The starting design is a nanobody (VHH) docked against an acyl carrier protein from Chloroflexota. All structures and binding changes described here come from a computational model, and none is an experimental observation.

Target: MAIYSTPAEVSSEIEALVKEHVSMDVDLSPDTLLEDDLSVDSLERVELGVKLEKKFGISLPDDKIRQSATVGDLIQLVLDAQNASNVH

Starting nanobody: QVQLQESGGGLVQAGGSLRLSCAASGSTSGIFYMGWYRQAPGKEREQVAGILDFGATYYADSVKGRFTISRDNDTVYLQMNSLKPEDTAVYYCAANVKRTSSWADYDEYWGQGTQVTVSS

Folding the sequences together gives this model.
Amino acid sequence: MAIYSTPAEVSSEIEALVKEHVSMDVDLSPDTLLEDDLSVDSLERVELGVKLEKKFGISLPDDKIRQSATVGDLIQLVLDAQNASNVH
Amino acid sequence: QVQLQESGGGLVQAGGSLRLSCAASGSTSGIFYMGWYRQAPGKEREQVAGILDFGATYYADSVKGRFTISRDNDTVYLQMNSLKPEDTAVYYCAANVKRTSSWADYDEYWGQGTQVTVSS
């Protein structure tokens, strides 16, 4: 898997991964709330973070994952981590 | 259905600055991503910077700290500071427009490009 996914690809791949994690076929938006809308609590958010790390080949601090409230927050977090991992 | 018009390119000395603009027109309500790509002669097109409709940004390593992308409605800007000769390229604006509610189902539109030349 390419470590440098485009923002559109990151959005599409997070959409698929989140739908798979929650076993729901629902429309997602950047404002979709992980806990209130999808029943993803803080522990499940950390588990989702591990899946994101593997899929994108990045490192995501647990505190950043726990602070992510929306699907849009996850997309931004992955993009930020890709920028950091590209130091060299 | 979406038209993109770039402007702001030109010739500049190394260390200088340029600001590129890309105005989108037409059926713009479905645009979820706008970004800049560049292609130097004999090289492959590469992604430079981009911005999602909710504000998340991306930058290539080669431009981090020097380039800043921003968006105002359907116009995206690329502020390019501390320009280097290796930044010389044709810069293309692109927009991704959703066809459905899914991010996996989109069309991609391109501008015609604007030349940026950085002399030493």

Numbering is sequential along each chain, with no antibody scheme applied. The nanobody's CDR3 lays W103 across the target's S11, S12, E15, L28, S29, P30, V71 and I75, while its S101 and S102 hydrogen-bond to the target's D27 and E15. In CDR2, F54 rests on the target's P30, G72 and I75, and CDR1 meets the target's P7 and A8. Below, substituted positions always belong to the nanobody, and the residues they touch belong to the target.

Step 1 is L to Y at position 52 in CDR2, where the leucine touches only P7. The result is far superior by the score and becomes the running best. The tyrosine hydrogen-bonds to the backbone of P7, A8 and S11 and lies against S11, I75 and L79. It probably suits this spot because its ring covers nonpolar surface while its hydroxyl reaches polar backbone atoms.

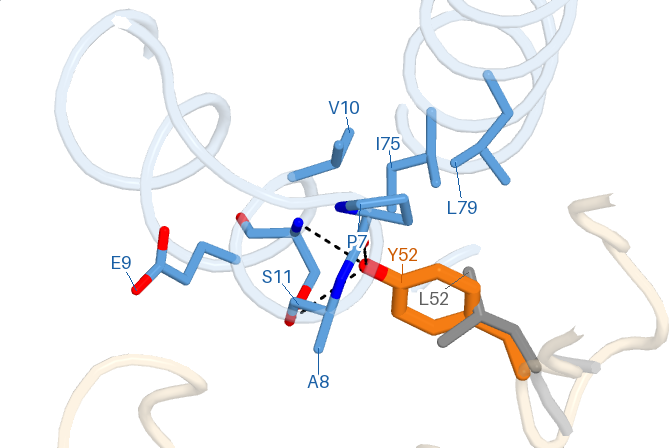
L to Y at position 52 beside the target's P7, A8, S11, I75 and L79, with the old side chain gray, the new one orange and target residues blue. Here and below, any dashes link polar atoms that lie close in one sampled model; some don't hold up in repeat predictions, and the text doesn't count them.

Step 2 is Y to F at position 58 in CDR2, where the tyrosine now rests on P7 and N83. The calculation sees essentially no difference, so the running best stands. Phenylalanine keeps P7 and loses N83, suggesting that the hydroxyl contributes little.

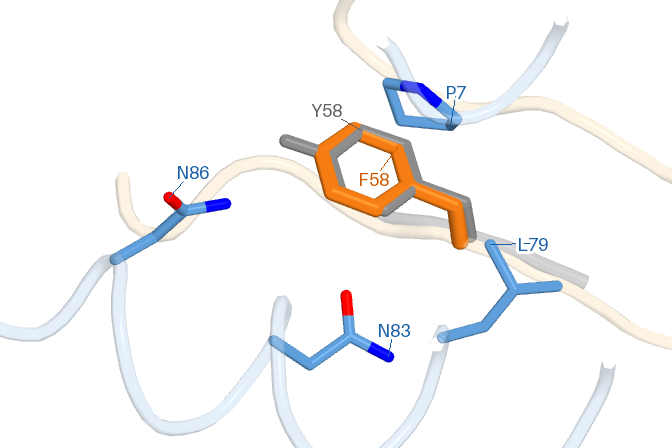
Y to F at position 58, with the target's P7, L79, N83 and N86.

Step 3 is K to L at position 98, a CDR3 residue with no consistent target contact. The score is about level, and the substitution is not kept. Leucine does not engage the target either.

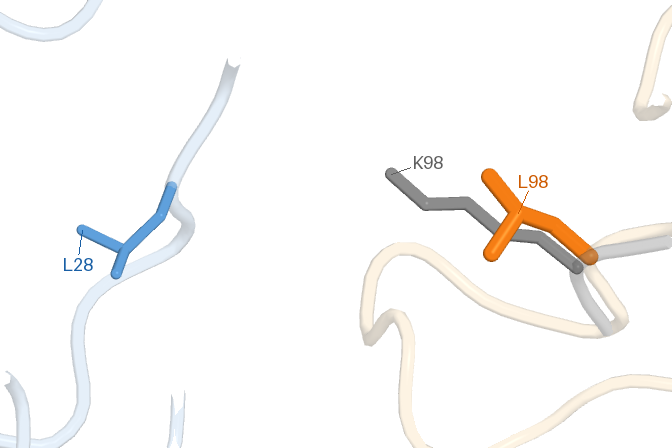
K to L at position 98, with the target's L28.

Step 4 combines Y to M at position 52 with Y to Q at position 58. The former tyrosine holds the backbone hydrogen bonds, and the latter touches P7 and N83. The pair is disfavored by the calculation. Q58 keeps P7 and gains a hydrogen bond to Q82, but M52 reaches only P7. Losing the Y52 network is a plausible cause, though the substitutions are not separated.

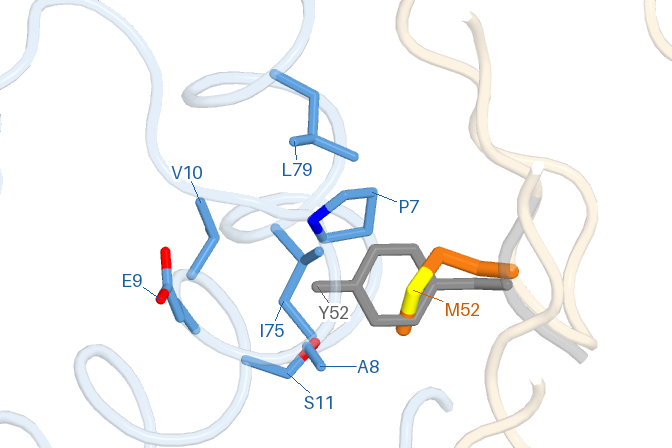
Y to M at position 52, with the target's P7 through S11, I75 and L79.

Step 5 brings Y to E at position 33 in CDR1, F to W at position 54 and W to I at position 103. Y33 covers P7 and A8, F54 covers P30, G72 and I75, and W103 fills the broad patch around E15. This is expected to hurt badly. The model finds no reliable binding pose, so there are no new contacts to interpret and no way to apportion blame.

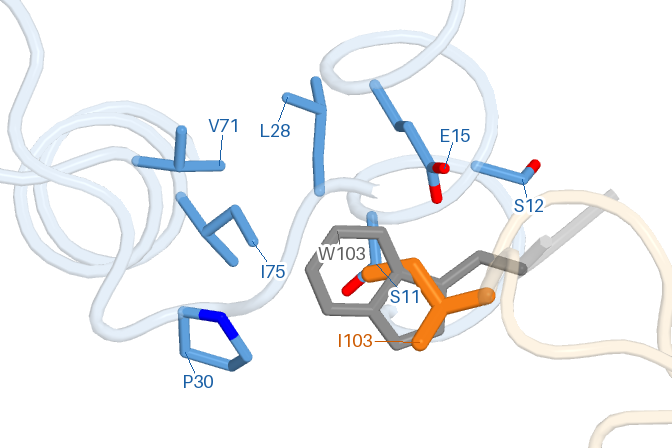
W to I at position 103, with the target's S11, S12, E15, L28, P30, V71 and I75.

Step 6 is Y to M at position 58 plus Y to T at position 59. Y58 contacts P7 and N83, while Y59 only grazes N83. The variant is inferior by the score. T59 gains a hydrogen bond to N83 through its backbone, but M58 loses P7, and the nanobody's Y52 changes how it meets S11. Removing the ring over P7 may be part of the cost.

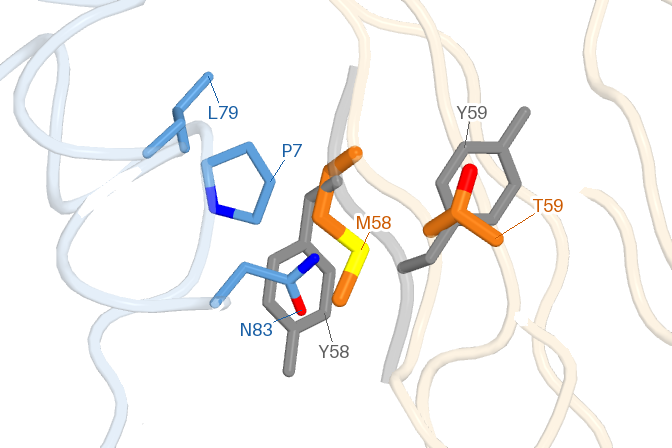
Y to M at position 58 and Y to T at position 59, with the target's P7, L79 and N83.

Step 7 pairs Y to D at position 52 with N to H at position 96 in CDR3. Y52 bridges the P7 region and I75 and L79, whereas N96 just brushes A8. The calculation strongly disfavors the pair, and no dependable pose emerges. A short, charged aspartate seems ill suited to that partly nonpolar site, although the histidine could also contribute.

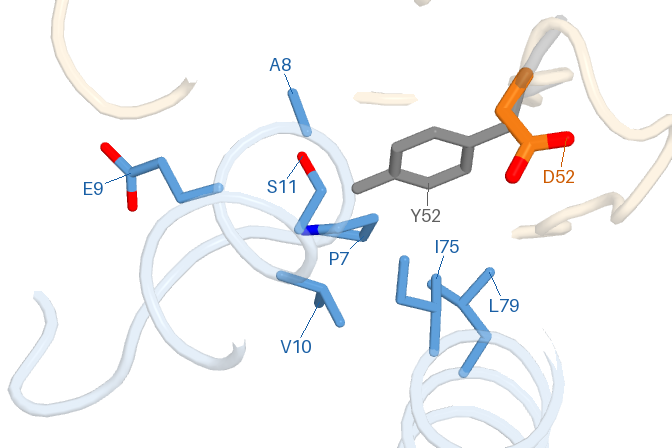
Y to D at position 52, overlaid on the earlier design's pose, with the target's P7 through S11, I75 and L79.

Step 8 is F to Y at position 54, whose ring sits on P30, G72 and I75, together with Y to F at position 58, which touches P7 and N83. The combination is far inferior by the score. F58 again keeps P7, while Y54 retains only P30. Since F58 alone is neutral, position 54 is the likely cause, perhaps because this snug site has no room for a hydroxyl.

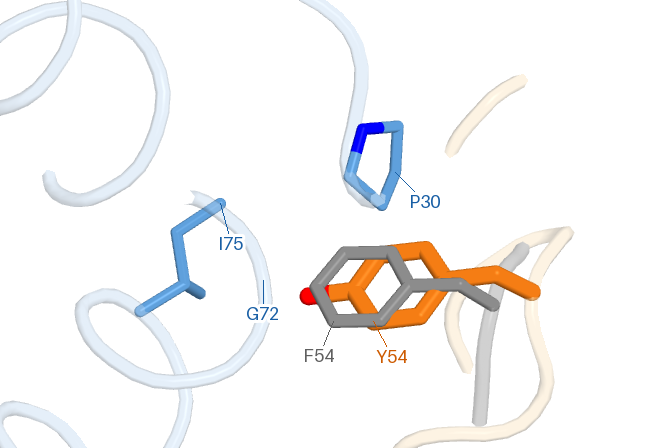
F to Y at position 54, with the target's P30, G72 and I75.

Step 9 is Y to W at position 58, over P7 and N83, and S to N at position 101, which touches and hydrogen-bonds to D27. Together they are expected to help, and both enter the running best. W58 keeps its predecessor's contacts, extends to L79 and hydrogen-bonds to N83, while N101 engages D27 as serine did. The larger ring is an appealing explanation, but this step does not isolate it.

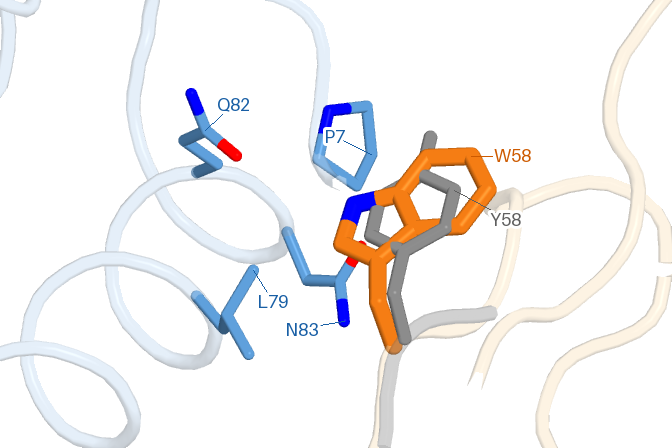
Y to W at position 58, with the target's P7, L79, Q82 and N83.

Step 10 makes F to M at position 32 in CDR1, Y to L at position 52 and S to G at position 102. F32 skims A8 and S11, Y52 holds its backbone network, and S102 hydrogen-bonds to E15. By the score, this is much inferior. M32 settles on A8, G102 hardly reaches E15, and L52 falls back to P7 alone. Undoing step 1 probably explains much of the drop.

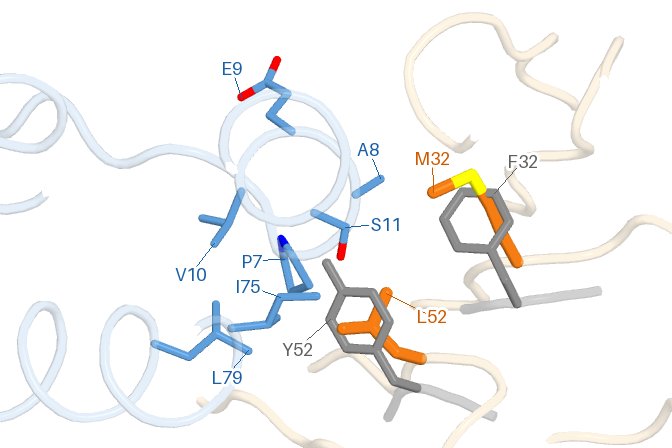
Y to L at position 52 and F to M at position 32, with the target's P7 through S11, I75 and L79.

Step 11 is N to G at position 101, the partner of D27, and W to F at position 103, in the broad patch. These are expected to hurt. Glycine gives up the D27 hydrogen bond. Phenylalanine keeps the backbone hydrogen bond to E15 but no longer reaches L28, V71 or I75. Either loss could matter.

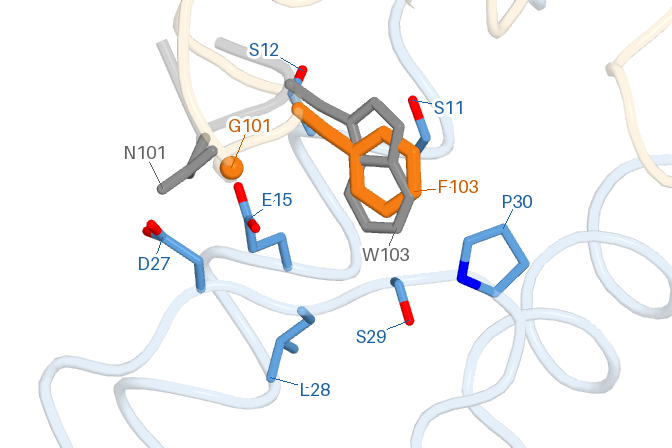
W to F at position 103 and N to G at position 101, with the target's S11, S12, E15 and D27 through P30.

Step 12 is A to L at position 56 in CDR2, where alanine sits against Q76. The calculation disfavors it heavily. Leucine adds I75 and L79, yet the nanobody's Y52 loses its hydrogen bonds to the backbone of A8 and S11. The extra bulk apparently crowds a surface that Y52 already uses, so touching more residues need not be a gain.

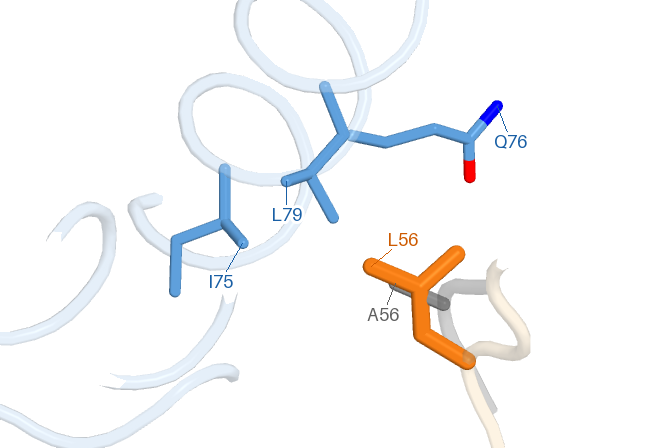
A to L at position 56, with the target's I75, Q76 and L79.

Step 13 combines T to Y at position 57, S to M at position 102 and Y to N at position 106. The backbone of T57 hydrogen-bonds to Q76, S102 hydrogen-bonds to E15, and Y106 has no lasting contact. The set is favored by the calculation and becomes the running best. Y57 keeps the backbone bond, M102 lies against E15, and N106 stays clear of the target. The nanobody's A104 also regains a backbone hydrogen bond to E15. These modest changes do not show which substitution is responsible.

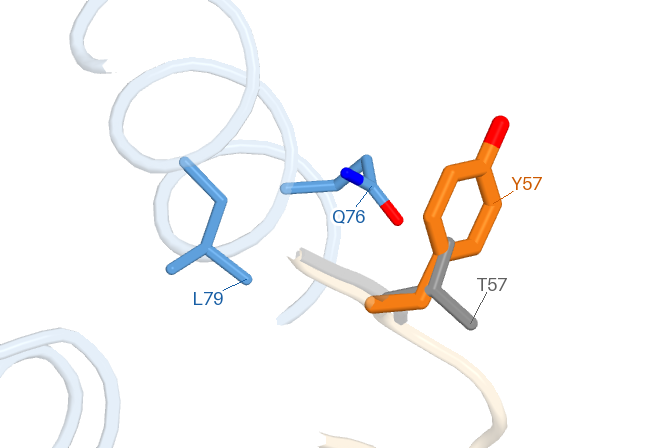
T to Y at position 57, with the target's Q76 and L79.

Step 14 is Y to S at position 33, whose ring covers P7 and A8. The variant scores as inferior. Serine scarcely reaches P7, and the nanobody's Y52 loses its bonds to the A8 and S11 backbone. The ring may both cover the target and steady its neighbor.

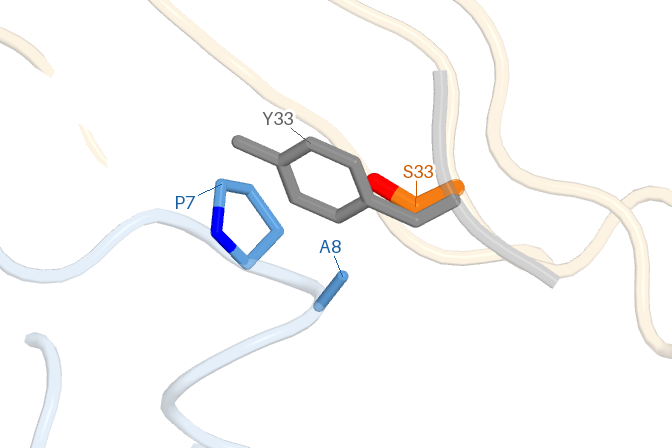
Y to S at position 33, with the target's P7 and A8.

Step 15 is W to T at position 58, which in the current running best rests on P7 and L79. This is expected to hurt. Threonine keeps L79 and hydrogen-bonds to N83, but it leaves P7, and the nanobody's Y52 loses the same backbone bonds as in step 14. A large ring seems worth more here than a small polar contact.

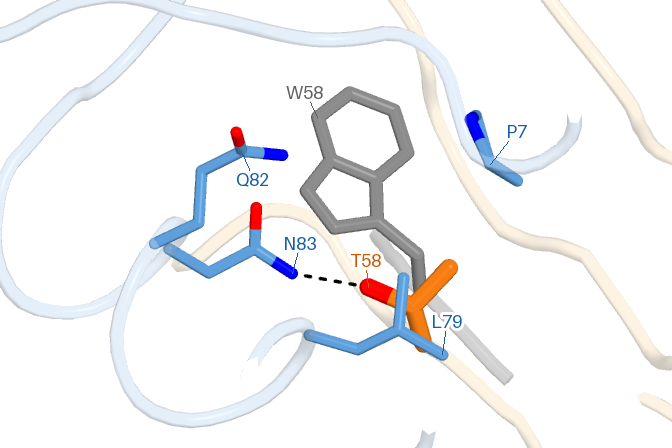
W to T at position 58, with the target's P7, L79, Q82 and N83.

Step 16 is Y to L at position 33, Y to F at position 57 and Y to R at position 59. Y33 covers P7 and A8, while the backbones of Y57 and Y59 hydrogen-bond to Q76 and N83. The calculation strongly disfavors the set. L33 and F57 preserve their contacts, but R59 loses the N83 bond and the nanobody's Y52 loses its bond to A8. The contacts only partly explain so large a drop.

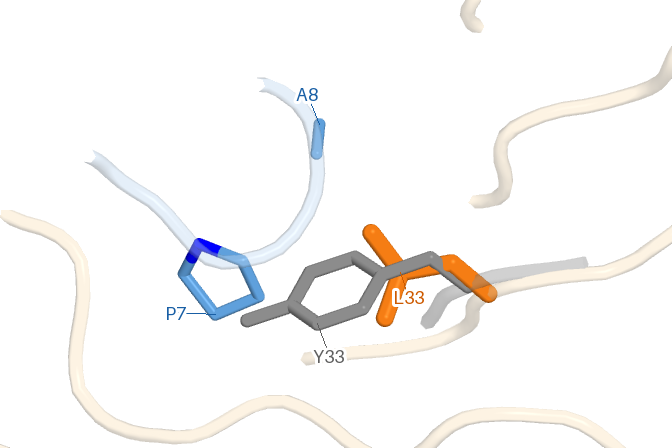
Y to L at position 33, with the target's P7 and A8.

The overall best is the step 13 design, carrying the nanobody's Y52, Y57, W58, N101, M102 and N106. It is far superior to the start by the score, and its interface is predicted with confidence.

Final nanobody: QVQLQESGGGLVQAGGSLRLSCAASGSTSGIFYMGWYRQAPGKEREQVAGIYDFGAYWYADSVKGRFTISRDNDTVYLQMNSLKPEDTAVYYCAANVKRTNMWADNDEYWGQGTQVTVSS

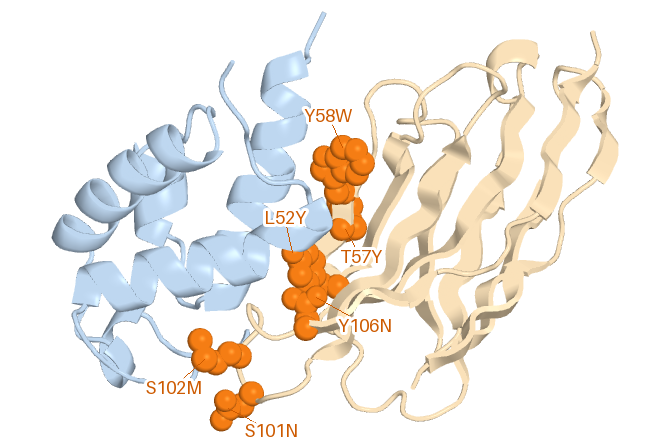
The whole final complex, with the target pale blue, the nanobody pale orange and side chains that differ from the start as orange spheres.

For this target, the predictions favor an aromatic-rich binding face. The clearest preference is tyrosine at nanobody position 52, bonding to the target backbone around P7 to S11 while covering I75 and L79. Around it, they favor Y33 over the target's P7 and A8, W58 across P7 and L79, F54 against P30 and G72, and a small residue at 56. In CDR3, the best design keeps W103 in the broad patch and a polar residue at 101 facing the target's D27, though neither is tested alone.

The calculations argue against shrinking the rings at 33, 52 or 58, adding bulk at 56 and, probably, adding a hydroxyl at 54. Be wary of any substitution that gains contacts of its own while pulling the nanobody's Y52 away from the target backbone.